Target, a DUF4259 domain-containing protein from Paenibacillus: MGAWETGVFDNDGAGDFLIIVERDYSAIVNQIEYVETTWSEDEYMEVDEGSCILAAGELILEAYGVHPVQRLSEKVDLTAVKSQITLELLQKVIGLIQIALNMDNSDRSEVYELWAEADPEDFAKWKQTGQAILHQLEQLSVGA

Starting minibinder, 69 residues: PNLARLRELERRLEKLQGHLREARELLAKAQREGTLEGLFKAIKYRRRIRRVRMRIAITQRQIRAEAAR

Backbone model:
């Protein structure tokens, strides 16, 4: 899966996403919509798409000041990213992250499956991080 | 052998075999499209099939190792 640590930015899919958004902040919308479209077509979320949507969720939280800016996201124009986030887009991200984290046990997330096949301690850390992002995005959506 | 571990591995294998069947169906559909988009989809589905087959092989080895304990 191209991951070197358990953080949501610590993998190849997230890295590619961050480079794209660094170059063009509006691409965050296109990236989220691409994940949604491929999910709708396949009913399966591949590792890179799952990694991308988790990274998008974290970046949104950083853009709203809920999370501190990380080294890997420090070159992203977070003010510009925030201007792209509608309630509709936020709700899409929340739904897609629920799939990525296998919250309904449907077994449709490759990123979840790969972490579940890995070291149990690393799986727990990755899952806790993702669930915290999901919870905080849900809180953000209610306050909007 | 740890029977709970063995059951978990067997459930994982069944799941992966399902993913493999679904990916093969998606590949066949993409190949029938005859479009540039279908060609790119087929590349994606071949990569997915390759990954799922690798995970199946790993899971099968784990099942054999656990059953042999």
């Amino acid at each position: 899966m191209g991951a070197w640590e358990t953080g949501v930015f610590d993998n190849d899919g997230a890295g590619d996403f961050l480079i794209i958004v660094e170059r063009d902040y509006s691409a965050i919308v296109n990236q989220i919509e691409y994940v949604e479209t491929t999910w709708s077509e396949d009913e399966y979320m591949e590792v890179d798409e799952g990694s991308c949507i988790l990274a998008a969720g974290e970046l949104i939280l950083e853009a709203y000041g809920v999370h501190p800016v990380q080294r890997l996201s420090e070159k992203v124009d977070l003010t510009a990213v925030k201007s792209q986030i509608t309630l509709e887009l936020l709700q899409k991200v929340i739904g897609l992250i629920q799939i990525a984290l296998n919250m309904d046990n449907s077994d449709r997330s490759e990123v979840y499956e790969l972490w579940a096949e890995a070291d149990p301690e690393d799986f727990a850390k990755w899952k806790q991080t993702g669930q915290a992002i999901l919870h905080q995005l849900e809180q953000l959506s209610v306050g909007a | 052998p740890n029977l709970a571990r063995l059951r978990e591995l067997e459930r994982r294998l069944e799941k992966l075999q399902g993913h493999l069947r679904e990916a093969r169906e998606l590949l066949a559909k993409a190949q029938r499209e005859g479009t540039l988009e279908g060609l790119f989809k087929a590349i994606k589905y071949r990569r997915r099939i390759r990954r799922v087959r690798m995970r199946i092989a790993i899971t099968q080895r784990q099942i054999r190792a656990e059953a042999a304990r």

The site is strongly acidic. On the target, it includes helical residues T38, E41, D42, E49, E110, E113, L114 and E117, and loop residues Y44, E46, D107 and R108. The binder faces it with two helices.

All structures here are predicted, and every binding outcome is computed from them rather than measured. Each mutant carries substitutions in the binder and is compared with the template, the best design so far.

## Mutant 1

Problem: Binder R12 in helix 1 rests against target E117, while binder K44 in helix 2 forms a salt bridge with target D42 and touches E46. What follows from R to N at position 12 and K to R at position 44?

Solution: Predicted binding is stronger, and this mutant becomes the template. N12 hydrogen-bonds to target E117, while R44 keeps lysine's contacts and reaches target T38. Arginine's broad charged tip may suit this patch, but either substitution could be responsible.

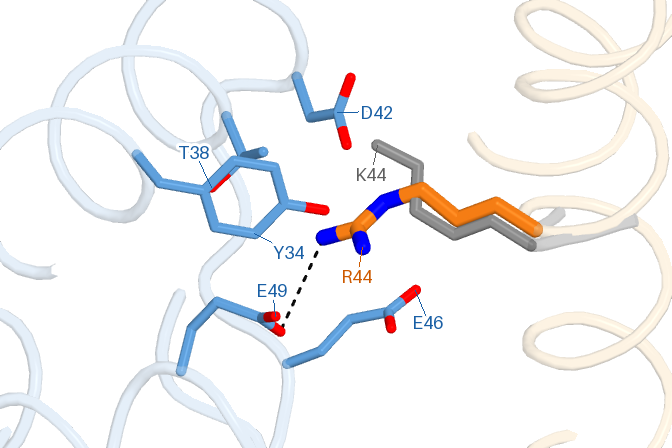
K to R at position 44 near target T38, D42 and E46, with the old side chain gray, the new one orange and target residues blue. The close-ups each come from a single predicted structure, whose polar contacts are dashed; only those that persist from model to model count as bonds in the text.

## Mutant 2

Problem: Binder E22 pairs with target R108, and binder R44 with target D42. How does E to Q at position 22 fare alongside R to E at position 44?

Solution: The modelled interaction gets much weaker, with no reliable placement of the binder. Both charge pairs are given up, and E44 would probably repel the nearby acids. The template stays.

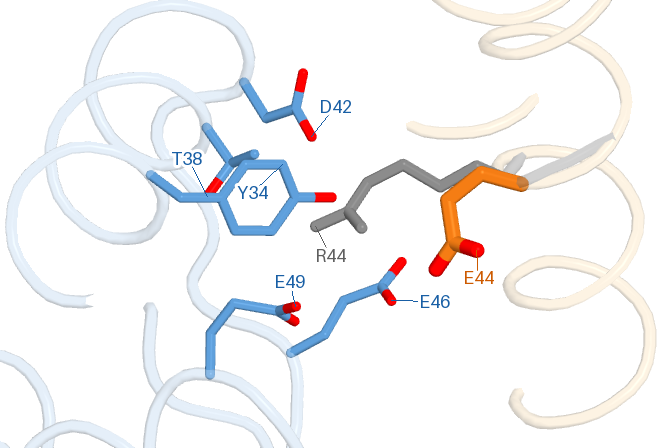
R to E at position 44, overlaid on the template's pose near target D42, E46 and E49.

## Mutant 3

Problem: Binder K41 in helix 2 only grazes target E41. What does K to L at position 41 do?

Solution: Predicted binding is far weaker and the pose uncertain, so leucine is dropped. So faint a contact hardly explains this, though lysine may attract the acidic surface from a distance.

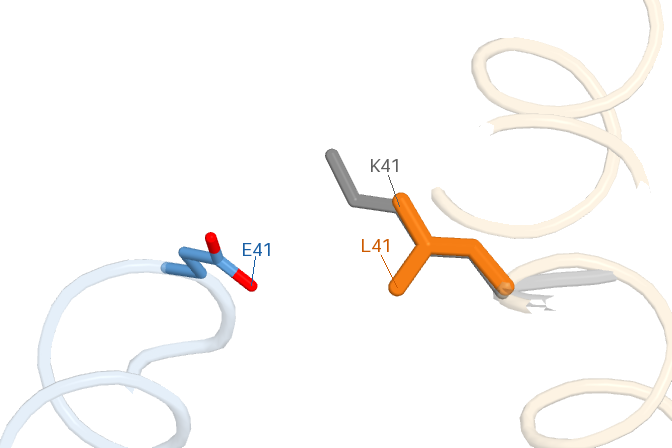
K to L at position 41, overlaid on the template's pose beside target E41.

## Mutant 4

Problem: Binder R44 lies against target T38 and E46 and bridges to D42. What happens with R to M at position 44?

Solution: This lone substitution makes the modelled interaction much weaker and is rejected. No dependable pose emerges. Methionine is long and flexible but neutral, which suggests that the charge matters.

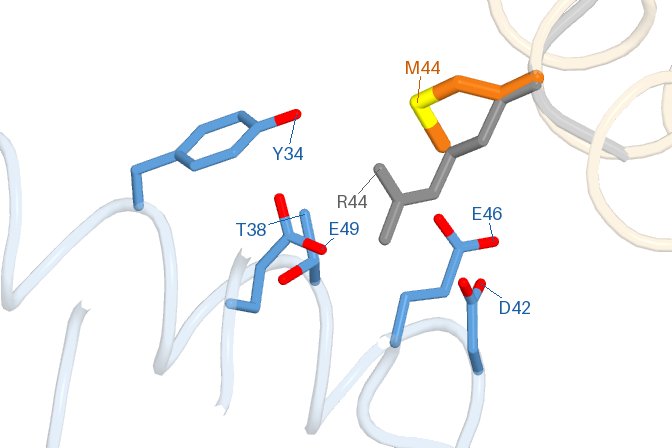
R to M at position 44, overlaid on the template's pose near target T38, D42 and E46.

## Mutant 5

Problem: Binder L26 in helix 1 sits against target D42. What is the effect of L to V at position 26?

Solution: Predicted binding is much weaker, and the template stands. The binder has no settled position. Valine branches close to the backbone, so it may fit less well and support the helix less than leucine.

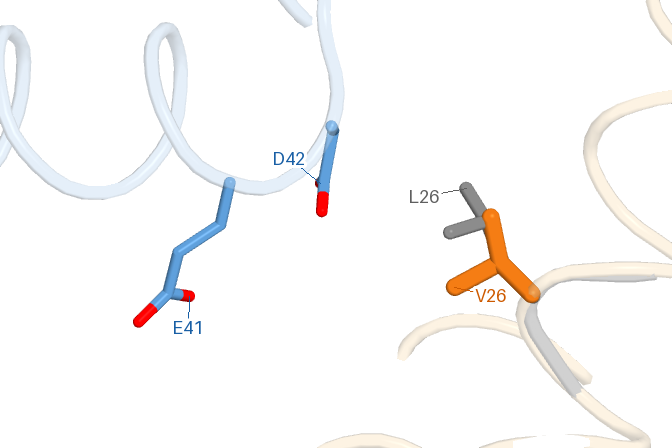
L to V at position 26, overlaid on the template's pose near target E41 and D42.

## Mutant 6

Problem: Binder R44 pairs with target D42; binder R55 in helix 2 pairs with target E113 and E117 and touches L114. What comes of R to Y at position 44 with R to N at position 55?

Solution: The modelled interaction gets far weaker, and neither substitution is kept. The docking is uncertain. Tyrosine and asparagine can hydrogen-bond, but probably cannot replace positive charge at these acidic patches.

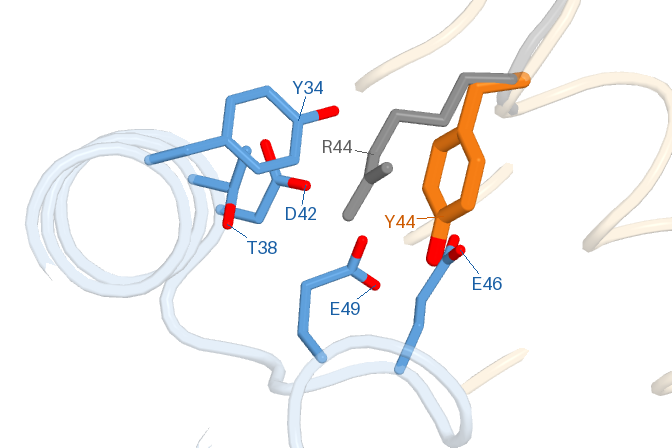
R to Y at position 44, overlaid on the template's pose near target T38, D42 and E46.

## Mutant 7

Problem: Binder L16 in helix 1 brushes target E117, and binder L26 contacts target D42. How do L to A at position 16 and L to I at position 26 perform?

Solution: Much weaker predicted binding leaves the template unchanged. No trustworthy pose is found. Isoleucine shares valine's early branch, hinting that shape matters at position 26, although A16 may also contribute.

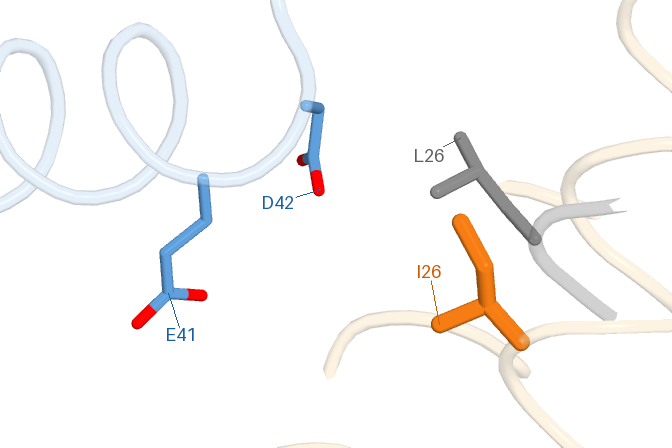
L to I at position 26 near target E41 and D42.

## Mutant 8

Problem: Target D42 takes a salt bridge from binder R44 and a hydrogen bond from binder Y45. What results from R to Q at position 44 and Y to F at position 45?

Solution: The modelled interaction is far weaker, and the mutant is set aside. Its placement is unreliable. Glutamine lacks the charge and phenylalanine the hydroxyl, so target D42 probably loses its main polar partners.

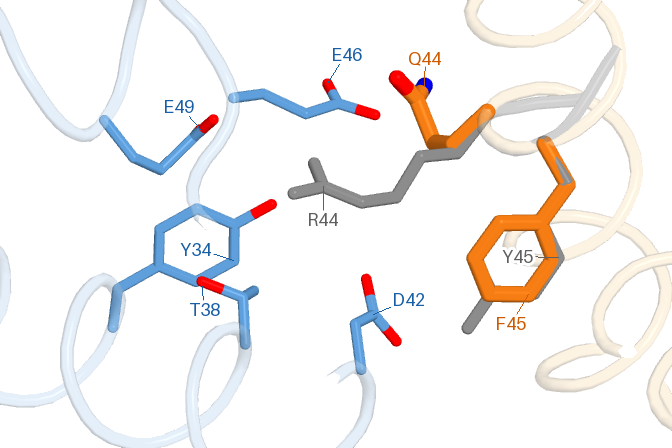
R to Q at position 44 and Y to F at position 45, overlaid on the template's pose near target D42 and E46.

## Mutant 9

Problem: Binder R50 in helix 2 makes no lasting contact with the target. What does R to G at position 50 bring?

Solution: Predicted binding is stronger, giving a new template. G50 makes no lasting contact either, and glycine usually destabilizes helices, so the gain is unexplained.

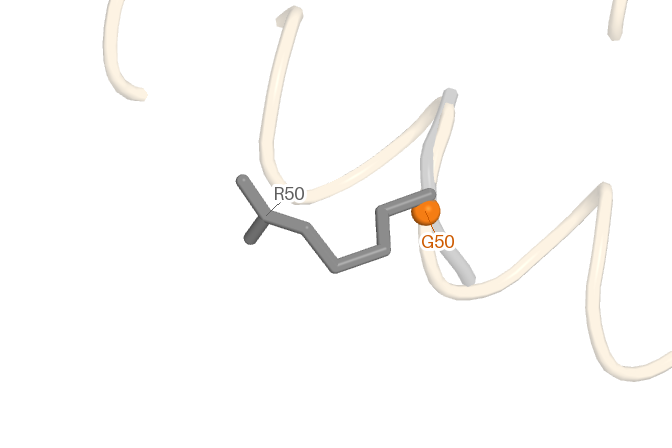
R to G at position 50, with no target residue close enough to draw.

## Mutant 10

Problem: Binder N12 hydrogen-bonds to target E117, while binder V52 in helix 2 has no stable target partner. What follows from N to R at position 12 and V to F at position 52?

Solution: The modelled interaction gets stronger, and both substitutions enter the template. R12 again rests on target E117, and F52 reaches target Y44. Binder R48 also gains packing against target D42, and binder R55 a salt bridge to target E110. Aromatic packing is a plausible cause, though neither substitution is tested alone.

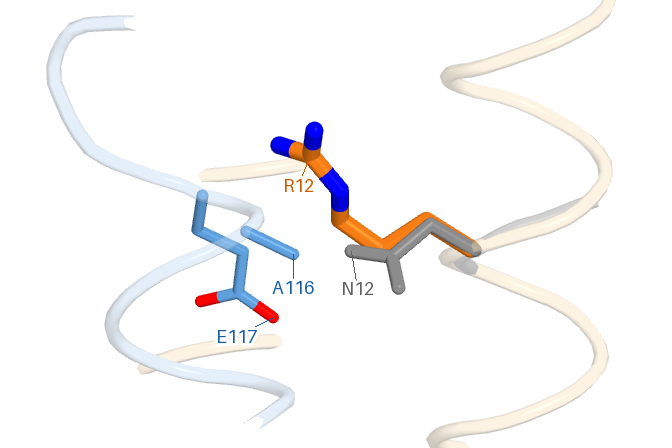
N to R at position 12 near target A116 and E117.

## Mutant 11

Problem: Binder R44 now bridges to target D42, E46 and E49, and binder R55 to target E110, E113 and E117. How does R to N at position 44 fare with R to E at position 55?

Solution: Predicted binding is far weaker, so both arginines stay. The pose cannot be trusted. One acidic cluster loses a positive partner, and the other probably meets repulsion.

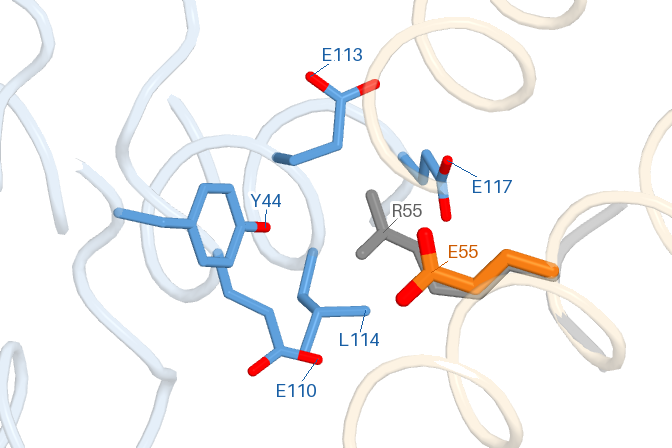
R to E at position 55 near target E110, E113, L114 and E117.

## Mutant 12

Problem: Binder E33 in helix 1 has no regular target contact, and binder K41 skims target E41. What happens with E to S at position 33 and K to L at position 41?

Solution: The modelled interaction gets weaker, and the template holds. S33 remains without a partner, and L41 still skims target E41. Binder R51 gains packing on target E110, but target D42 loses its salt bridge to binder R44 and its packing with binder R48. As in mutant 3, lysine may help indirectly.

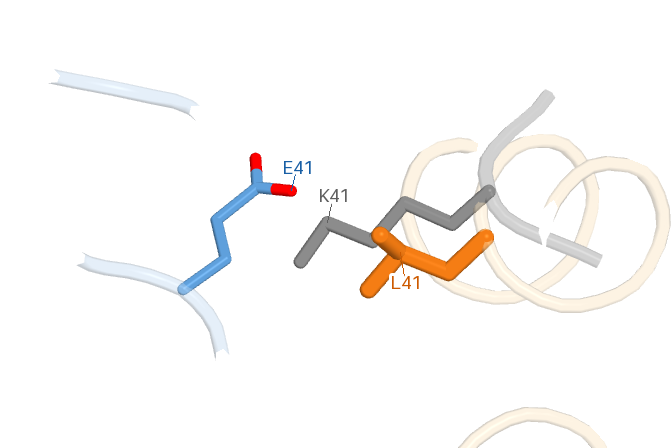
K to L at position 41 beside target E41.

## Mutant 13

Problem: Binder E37 in helix 2 sits near the like-charged target E41, and binder I56 has no consistent target contact. What do E to K at position 37 and I to M at position 56 produce?

Solution: Predicted binding is essentially unchanged, and the template is retained. K37 forms a salt bridge with target E41, while M56 finds no partner. An exposed charge pair may gain little over contact with water.

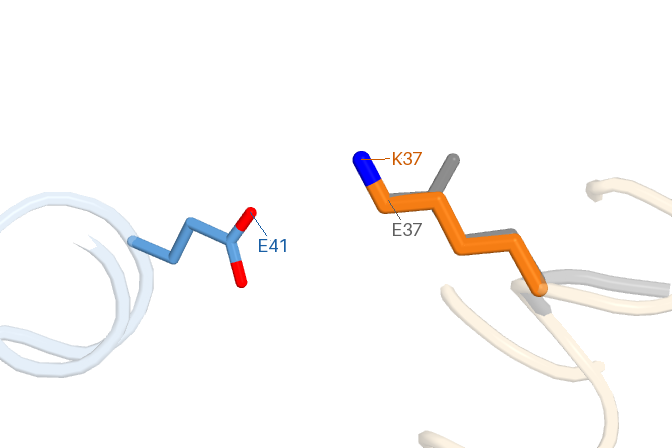
E to K at position 37 beside target E41.

## Mutant 14

Problem: Binder H19 in helix 1 hydrogen-bonds to target E113 and the backbone of D107. Like binder F52, it leans on target Y44. What comes of H to V at position 19 and F to I at position 52?

Solution: The modelled interaction gets much weaker, and both substitutions are discarded. V19 still touches target Y44 but makes no hydrogen bonds, and I52 only brushes target Y44 and E110. Either loss could matter.

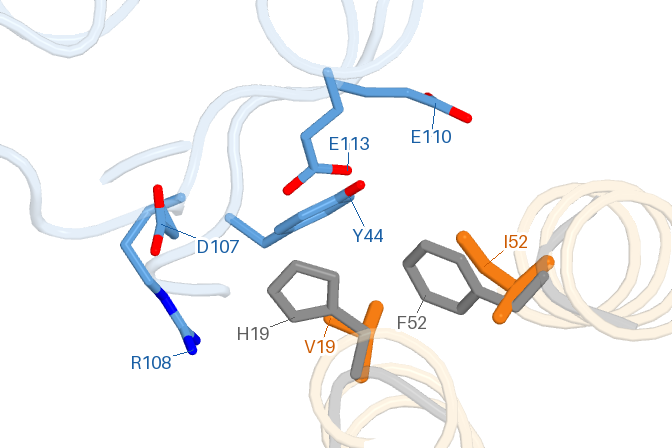
H to V at position 19 and F to I at position 52 near target Y44, D107 and E113.

## Mutant 15

Problem: Binder Y45 hydrogen-bonds to and packs against target D42, and binder R55 bridges to target E110, E113 and E117. How do Y to K at position 45 and R to N at position 55 perform?

Solution: Predicted binding is far weaker, so the template remains. K45 forms a salt bridge with target D42, but N55 loses hold of the target, and binder R44 stops packing on target E46. The new charge pair apparently cannot offset these losses.

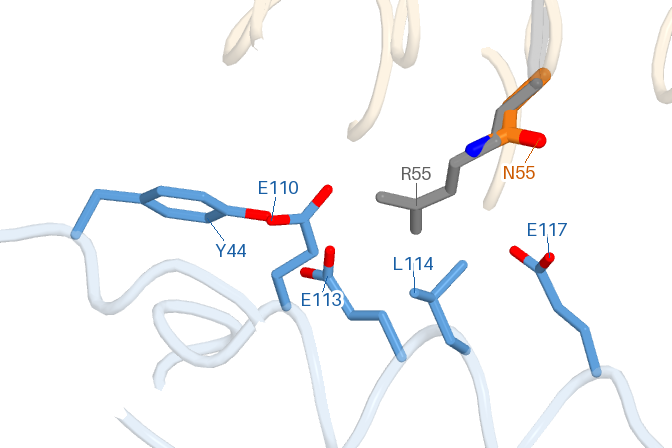
R to N at position 55 near target E110, E113, L114 and E117.

## Mutant 16

Problem: Binder H19 touches target Y44 and hydrogen-bonds to D107 and E113. What is the effect of H to M at position 19?

Solution: The modelled interaction is much weaker, and histidine stays. M19 keeps the contact with target Y44 but not the hydrogen bonds. Binder K15 and R48 lose packing on target E113 and D42 respectively, though binder R51 gains some on target E110. As with valine, nonpolar contact alone seems insufficient.

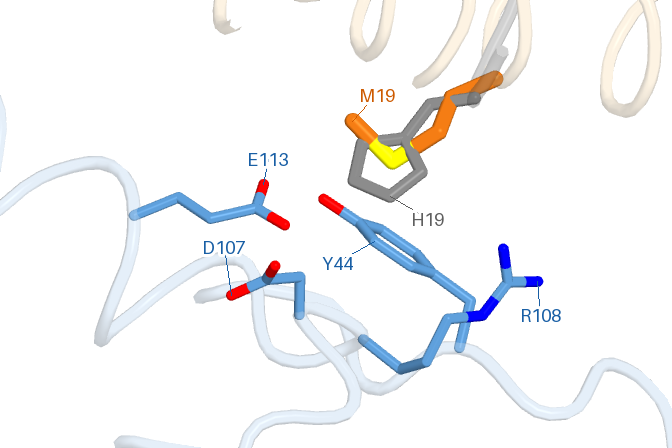
H to M at position 19 near target Y44, D107 and E113.

## Mutant 17

Problem: Binder R44 engages target T38, D42, E46 and E49, while binder I56 has no steady partner. What results from R to K at position 44 and I to M at position 56?

Solution: Predicted binding is about the same, and the template is kept. K44 retains only the salt bridge to target D42, M56 stays without a partner, and binder R55 loses its bridge to target E110. Positive charge at position 44 appears to matter more than arginine's extra contacts.

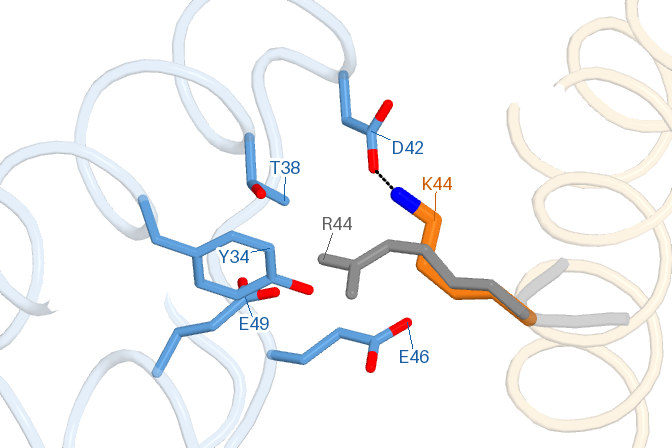
R to K at position 44 near target D42, E46 and E49.

## What the target wants

The best design overall is mutant 10: PNLARLRELERRLEKLQGHLREARELLAKAQREGTLEGLFKAIRYRRRIGRFRMRIAITQRQIRAEAAR

It differs from the start by K to R at position 44, R to G at position 50 and V to F at position 52. Its predicted binding is far stronger, and its interface is modelled with confidence.

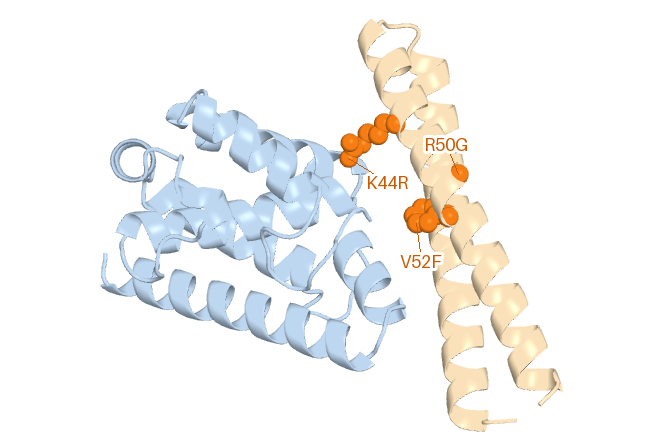
The final complex, with the target pale blue, the binder pale orange and side chains that differ from the start as orange spheres.

The predictions favor positive charge along binder helix 2: arginine or lysine at position 44 facing target D42, and arginine at 55 facing target E110, E113 and E117, though 55 is never changed alone. Binder K15, E22, R48 and R51 supply further salt bridges, whose individual worth is untested.

They also favor hydrogen-bonding histidine at binder position 19, leucine at 26 and lysine at 41. With less certainty, they support binder Y45 against target D42 and binder F52 against target Y44. Glycine at binder position 50 helps for no evident reason.

In the binder, the models argue against neutral or acidic residues at 44 and 55, nonpolar replacements at 19, valine or isoleucine at 26, and leucine at 41. An added salt bridge, as at position 37, does not guarantee stronger predicted binding.